# Substitutions in a minibinder against an HTH cro/C1-type domain-containing protein

Target, an HTH cro/C1-type domain-containing protein: MASIQFITDEHGKKQAVILPMDEYERLLAAADHDEDYQTIPYTAGPNDDETIPHEVVSIMVDDEVSLQAAWRIYRGLSQAEVAEKLGIKQAAVSQFEKSDRPRKATVEKLAALYDCQVSQLVLD

Starting binder: PSEEEIVREKLERRLRRELGNKKRRFIAAYAFARMMKKLGMTIEEQLEIVEDPRLKTGGKMVEYLREREKSEEEYERFKKFIKKVFGPNFR

Backbone model:
Amino acid sequence: MASIQFITDEHGKKQAVILPMDEYERLLAAADHDEDYQTIPYTAGPNDDETIPHEVVSIMVDDEVSLQAAWRIYRGLSQAEVAEKLGIKQAAVSQFEKSDRPRKATVEKLAALYDCQVSQLVLD
Amino acid sequence: PSEEEIVREKLERRLRRELGNKKRRFIAAYAFARMMKKLGMTIEEQLEIVEDPRLKTGGKMVEYLREREKSEEEYERFKKFIKKVFGPNFR
């Protein structure tokens, strides 16, 4: 069993890991070179490469909120602040944050407000 | 990478068989890994589930975790969240 070693900075923070080359090659073969991709039925669209920040996903999962609500929390905004910036009632913000399919116009306004892409606000 | 990151990466790769959408895979992998950690599962136990050929679908993984979760309310909330992330592909 190979020893795992870490490279740390002067503050003790781990920066890298050292593996024996044979163990590294075994990990690559097990993870990357199987035919795991042989039956992916989905072809990526032009915006599928845009990633949702890890922290946004963390909020979504840990707080059990919609993706739009997670983005609002990530940007440090209350529902009241979003309502003011959009010129709508806070109840309307609460409603679209609970919706499985928010309207396209709403999502576009949120993308501008949260400084992100439309594709980062919806699952589809 | 941390052990938790390894589990999430393996989950995401496995979920390619069910979910072509990268966003859904990422969110689902995060949710499964978080639930397994909440249930007190060791990293070895988590990897056994992730690589178990008998747990081929997200639905089978949710059912397996049912046996470890003692709170019916917590299980139903988790299942509902996963169903939303998988959408029509949930099996």

However plausible they seem, all structures and binding effects described here were computed, not measured.

## Step 1: Arg13→Leu and Ala31→Trp

With Arg13→Leu and Ala31→Trp in the starting binder, computed binding went down. Arg13, in helix 1, had touched the target's Ala31 and formed a salt bridge with its Asp32, whereas leucine made no lasting contact. The binder's Trp31, in helix 2, still met target Val61, but the pose moved. Either the lost charge or the added bulk could have been responsible.

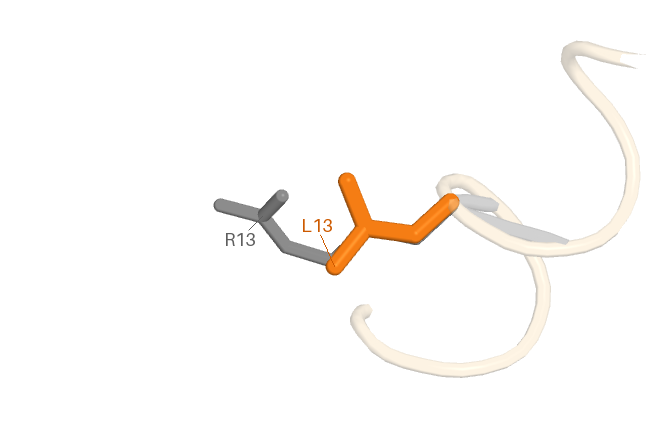
Arg13→Leu, with the old side chain gray and the new one orange; target residues, blue in close-ups, are too distant to appear here. In every panel, a dashed line is a polar contact in that particular model; only those that persist from model to model count as bonds in the text.

## Step 2: Asn21→Tyr and Lys84→Asn

The variant carrying Asn21→Tyr and Lys84→Asn was predicted to bind far more weakly than the start. The binder's loop residue Asn21 had hydrogen-bonded to the backbone of target Leu123, while Lys84 in helix 5 only grazed target Asp100. No reliable pose emerged, so a poor fit for the aromatic ring remained a guess.

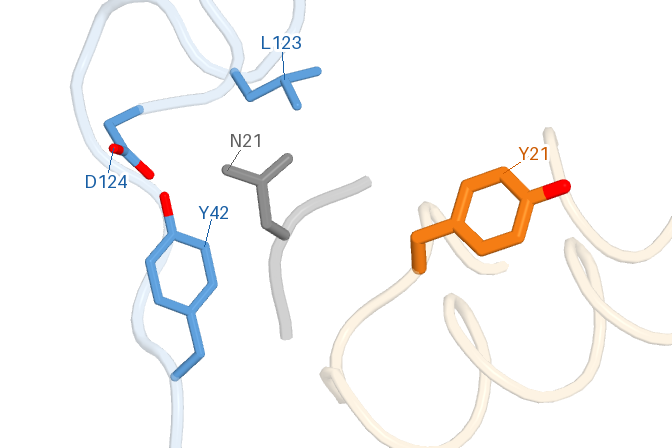
Asn21→Tyr, overlaid on the earlier pose beside target Tyr42, Leu123 and Asp124.

## Step 3: Lys22→Gln and Arg24→Lys

Lys22→Gln and Arg24→Lys, both in binder helix 2, left predicted affinity about the same. Position 22 stayed at the fringe of the interface, near target Thr51. Lys24 preserved the arginine's packing against target Leu123 and its salt bridge to Asp124, suggesting that either positive side chain could serve. The start remained the running best.

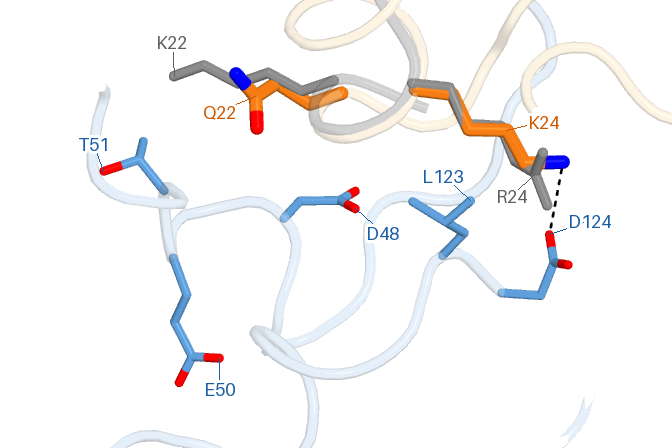
Lys22→Gln and Arg24→Lys with target Asp48, Glu50, Thr51, Leu123 and Asp124.

## Step 4: Arg24→Asp and Arg34→Pro

Predicted affinity decreased sharply with Arg24→Asp and Arg34→Pro. These helix 2 arginines had paired with target Asp124 and Asp62, respectively, and the variant could not be placed with confidence. Aspartate would face a like charge and proline tends to break helices, so either substitution might have done the damage.

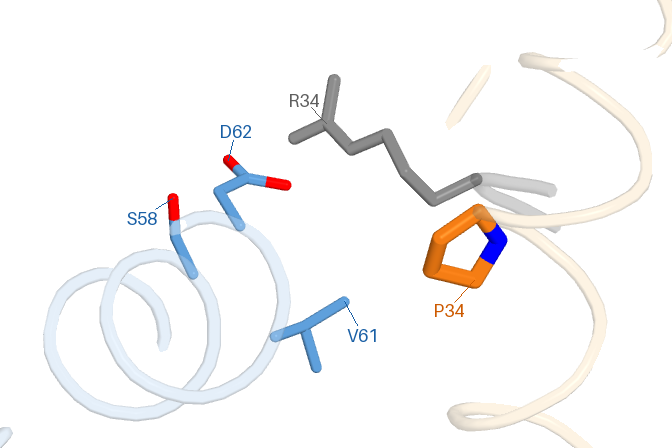
Arg34→Pro, overlaid on the earlier pose beside target Ser58, Val61 and Asp62.

## Step 5: Arg24→Lys and Arg34→Glu

Combining Arg24→Lys with Arg34→Glu gave what was expected to be a weaker binder. In a shifted pose, Lys24 again held the salt bridge to target Asp124. Glu34 still leaned on target Val61 but set a negative charge next to Asp62. Turning that attraction into repulsion seemed the likelier cause, though it was not tested alone.

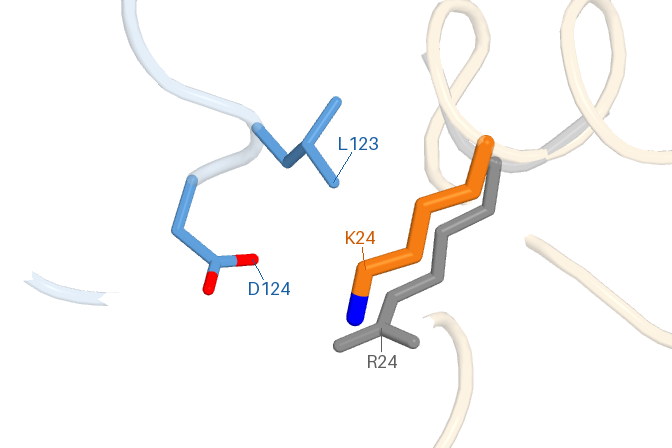
Arg24→Lys with target Leu123 and Asp124.

## Step 6: Lys22→Arg and Asn89→Tyr

With Lys22→Arg and Asn89→Tyr, computed binding went up, and this variant became the running best. Lys22 had brushed target Asp48 and Thr51, but Arg22 had no consistent partner. In a binder loop, Tyr89 settled against target Ile40, where asparagine had made no stable contact. The pose also moved, and the gain could not be assigned to either substitution.

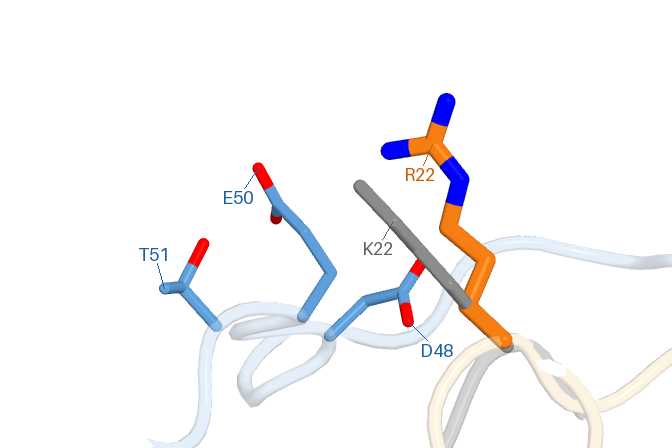
Lys22→Arg with target Asp48, Glu50 and Thr51.

## Step 7: Arg24→Lys and Tyr30→Met

Adding Arg24→Lys and Tyr30→Met to the new running best decreased predicted affinity. Position 24 kept its contacts. Tyr30, in helix 2, had lain across His54, Val57, Ser58 and Val61 of a target helix, and methionine reached all but Ser58. A broad, rigid ring probably covered this surface better than a flexible chain.

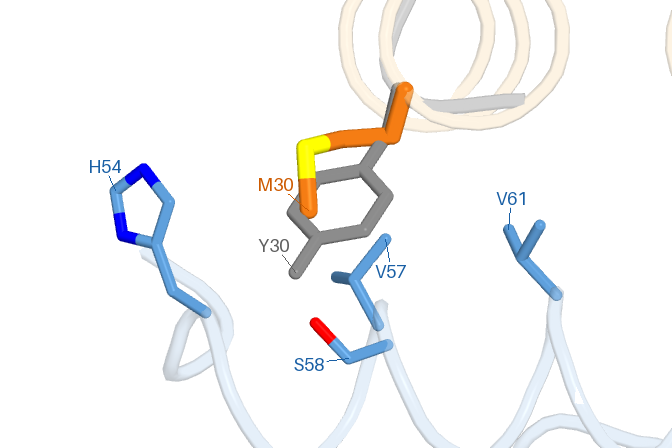
Tyr30→Met with target His54, Val57, Ser58 and Val61.

## Step 8: Arg34→Met and Phe81→His

The design with Arg34→Met and Phe81→His was predicted to bind more weakly. Met34 stayed against target Val61 but could not form the salt bridge to Asp62. In helix 5, His81 retained the phenylalanine's contacts with target Met60 and Glu64 but lost Val61, and the pose changed. Both the missing charge and the more polar ring may have contributed.

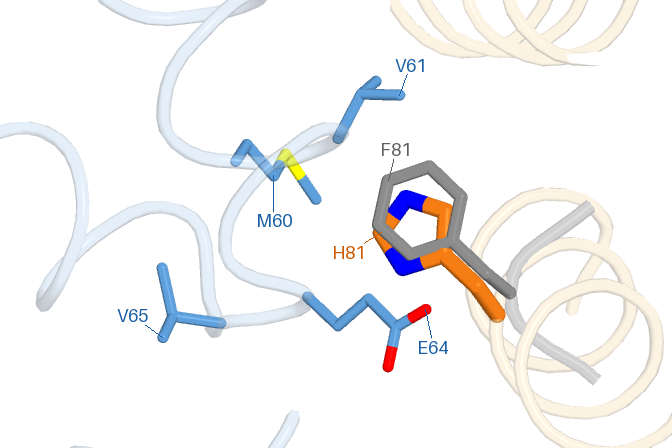
Phe81→His with target Met60, Val61, Glu64 and Val65.

## Step 9: Arg16→Tyr and Phe81→Ala

After Arg16→Tyr and Phe81→Ala, computed binding went down steeply. Position 16, in helix 1, gave up only a glancing contact with target Tyr37, whereas Ala81 lost all the packing against target Met60, Val61 and Glu64. The binder shifted, and new contacts from its Arg34 and Arg77 to target Asp62 did not compensate. Uncovering that largely hydrophobic patch was the more plausible cost.

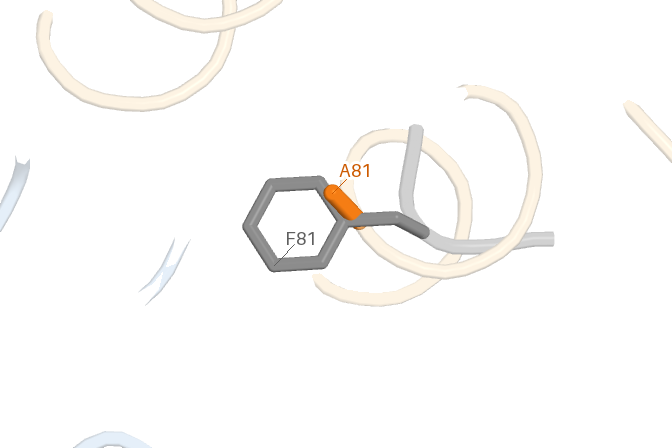
Phe81→Ala, with no target residue near enough to be drawn.

## Step 10: Arg17→Gln and Lys38→Tyr

Predicted affinity held roughly steady with Arg17→Gln and Lys38→Tyr, and neither was kept. In helix 1, position 17 exchanged packing against target Tyr37 for faint contacts with Gln38 and Ile40. The binder's position 38, in helix 2, had no lasting partner before or after. Both sites appeared peripheral.

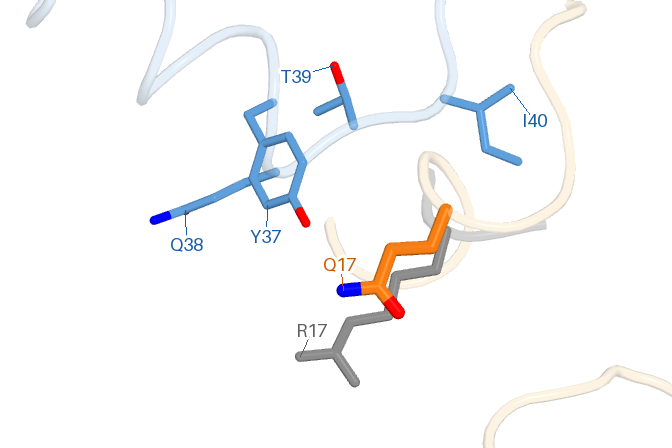
Arg17→Gln with target Tyr37, Gln38, Thr39 and Ile40.

## Step 11: Arg16→Gln

Arg16→Gln alone made essentially no difference to computed binding and was not carried forward. The light touch on target Tyr37 disappeared, while binder Tyr30 gained a hydrogen bond to target Ser58 in an altered pose. Arg16 thus looked dispensable, which pointed further toward Phe81 as the important loss in step 9.

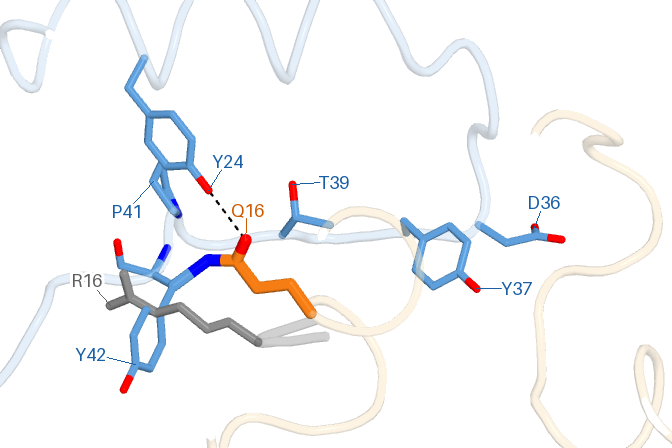
Arg16→Gln with nearby target residues, including Asp36, Tyr37 and Thr39.

## Step 12: Arg13→Asn and Lys23→Gly

With Arg13→Asn and Lys23→Gly, the design was expected to be a much weaker binder. Arg13 only skimmed target Tyr37 in the running best. Lys23, in helix 2, had rested against target Ile52 and Leu123 and hydrogen-bonded to the backbone of Ser119 and Val122. Glycine would remove that side chain and could loosen the helix, although there was no trustworthy pose to confirm this.

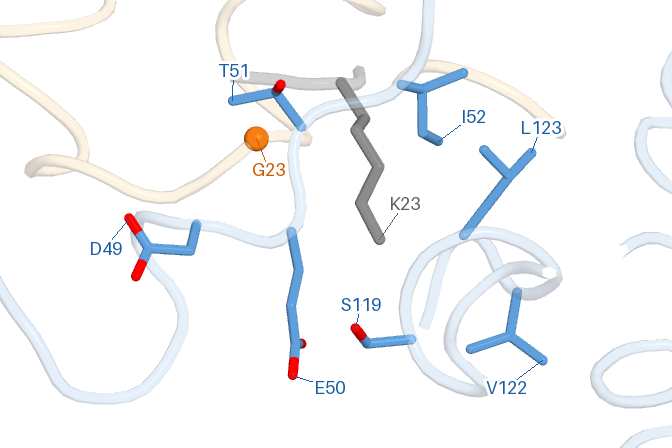
Lys23→Gly with target residues including Ile52, Ser119, Val122 and Leu123.

## Step 13: Tyr89→Met

The Tyr89→Met variant was predicted to bind about as tightly as the running best, so tyrosine stayed. Methionine lost the contact with target Ile40 at no evident cost. That contact was therefore a poor explanation for the gain in step 6.

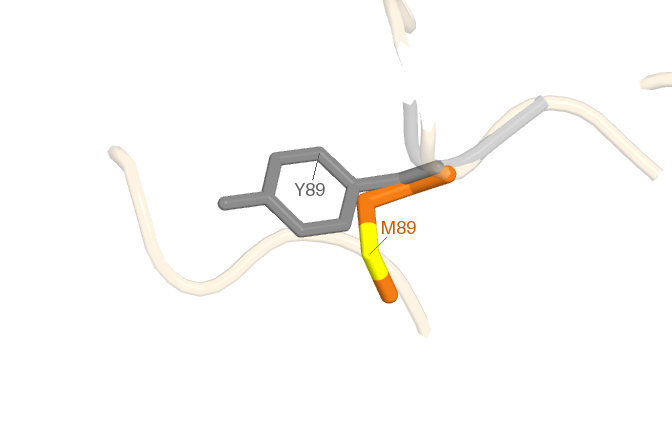
Tyr89→Met, with no target residue within drawing range.

## Step 14: Arg13→Pro and Arg22→Phe

Arg13→Pro together with Arg22→Phe greatly decreased predicted affinity. Neither binder arginine had been firmly engaged with the target, and the variant's placement was uncertain, so contacts did not explain the result. Proline may have disrupted helix 1, but an effect of Phe22 could not be excluded.

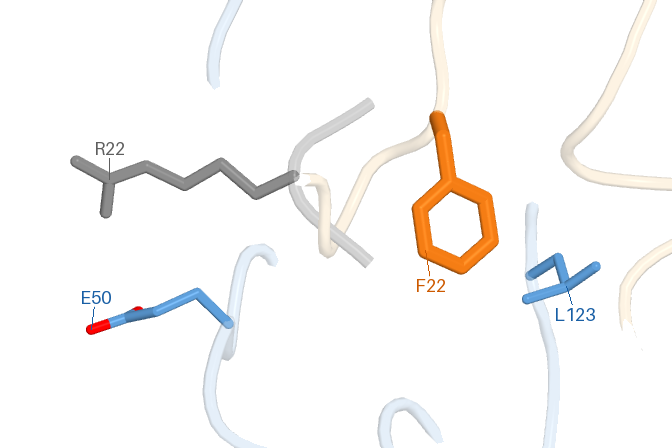
Arg22→Phe, overlaid on the earlier pose beside target Glu50 and Leu123.

## Step 15: Phe26→Gln

Phe26→Gln, in helix 2, increased predicted affinity and gave a new running best. Phenylalanine had sat against target His54 and Val57. Glutamine instead met Thr51 in the adjoining target loop and hydrogen-bonded to the backbone of Ile52. Binder Arg22 also engaged that loop, forming a main-chain hydrogen bond with target Asp48 and touching Asp49 and Thr51.

Binder Lys23 lost its bond to target Val122, and binder Arg34 and Phe81 drew away from target Val61 and Glu64, respectively. An amide able to pair with exposed loop backbone, which a phenyl ring cannot do, apparently outweighed these losses.

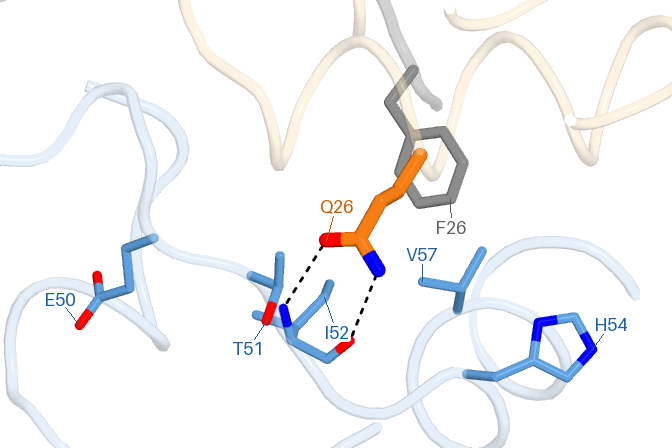
Phe26→Gln with target Glu50, Thr51, Ile52, His54 and Val57.

## Step 16: Arg17→Met and Lys23→Phe

Computed binding went far down with Arg17→Met and Lys23→Phe. Position 17 lost only marginal contacts. Phe23 still packed among the target's loops, but lacked the lysine's salt bridge to target Glu50, hydrogen bond to the Ser119 backbone and contact with Leu123. As the pose moved, binder Arg22 let go of target Asp48 and Asp49. Taken with step 12, this suggested that bulk could not replace lysine's charged, hydrogen-bonding tip.

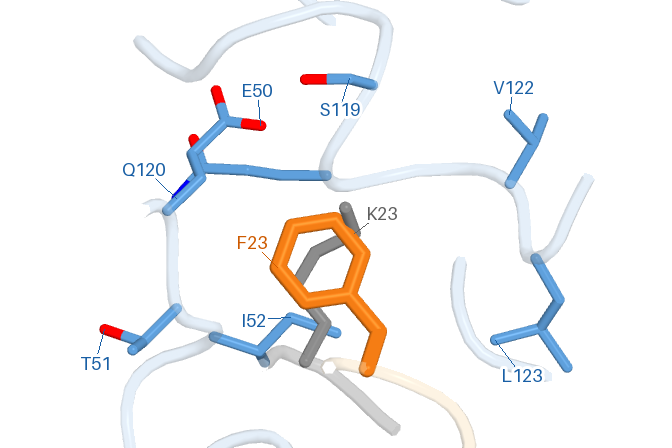
Lys23→Phe with target residues including Glu50, Ile52, Ser119 and Leu123.

## Step 17: Thr57→Lys and Lys60→Tyr

Thr57→Lys in a binder loop and Lys60→Tyr in helix 4 produced a design predicted to bind much more weakly. Neither original residue had a stable target contact. Lys57 now reached target Tyr37, while Tyr60 remained unengaged. In the shifted pose, binder Asn21 and Lys23 gained contacts and Arg34 stopped packing against target Asp62. These changes did not account for so large a drop.

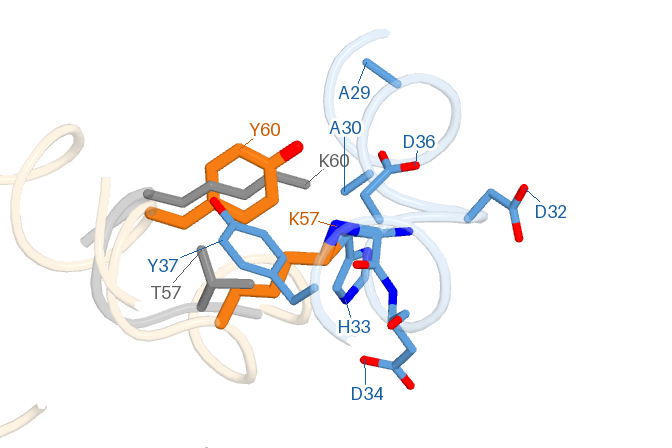
Thr57→Lys and Lys60→Tyr with target residues including Asp32, His33, Asp36 and Tyr37.

## Step 18: Gly20→Pro and Asn21→Leu

With the loop substitutions Gly20→Pro and Asn21→Leu, the design was expected to be a stronger binder, and both were kept. Gly20 had hardly reached target Ile40 and Asp48, whereas Pro20 rested on target Tyr42. Leu21 traded the hydrogen bond to target Leu123 for packing against Asp48 and Asp124.

Binder Lys23 regained its bond to target Val122 but lost Glu50 and Thr51, and binder Ile27 parted from target Ile52. A stiffer, better-packed loop may explain the gain, though neither substitution was tested alone.

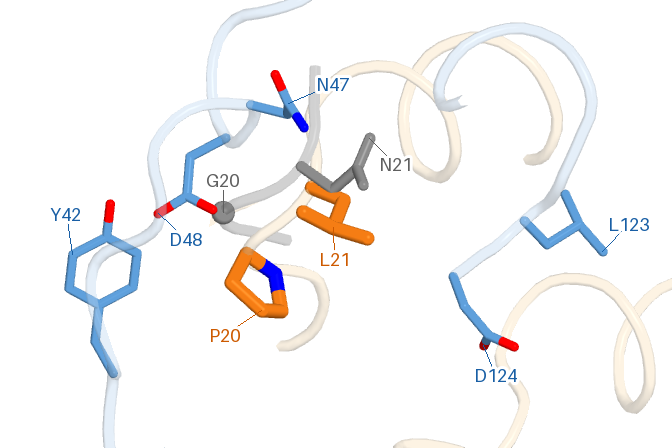
Gly20→Pro and Asn21→Leu with target Tyr42, Asn47, Asp48, Leu123 and Asp124.

## The resulting design

The best of the series carried Gly20→Pro, Asn21→Leu, Lys22→Arg, Phe26→Gln and Asn89→Tyr. It had a confidently modelled interface and was predicted to bind far more tightly than the start.

Final binder: PSEEEIVREKLERRLRRELPLRKRRQIAAYAFARMMKKLGMTIEEQLEIVEDPRLKTGGKMVEYLREREKSEEEYERFKKFIKKVFGPYFR

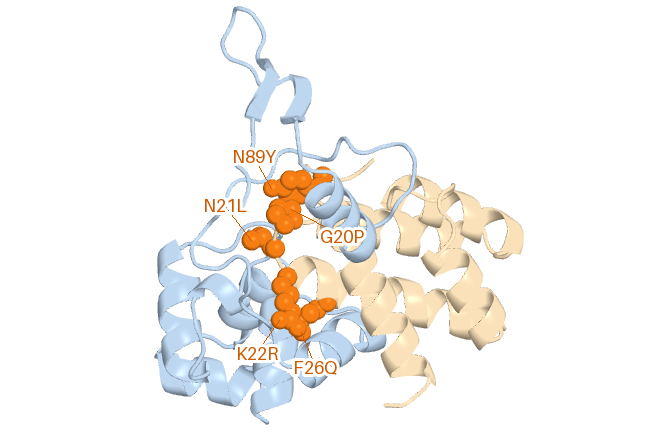
The final complex, with the target pale blue, the binder pale orange and side chains that differ from the start as orange spheres.

## What this target wants from a binder

The predictions favor hydrophobic cover for the target helix around Val57, Met60 and Val61. Binder Ile27, Tyr30, Ala31 and Phe81 supply it, and the large rings at 30 and 81 appear to suit it best. Positive binder residues flank this patch: arginine or lysine at 24 for target Asp124, and Arg34 for target Asp62. In the final model, binder Arg77 and Lys84 also pair with target Glu64 and Asp100.

Along the target's loops, the predictions favor hydrogen bonds to backbone, from binder Lys23 to the target's C-terminal stretch and from binder Gln26 to target Ile52. The binder's Pro20, Leu21 and Arg22 pack alongside, while its positions 16, 17, 38 and 89 appear more tolerant.

The predictions argue against acidic residues facing the target's aspartates, proline within binder helices, replacing Lys23, and shrinking Tyr30 or Phe81. These cautions rest on paired substitutions, so each remains an inference.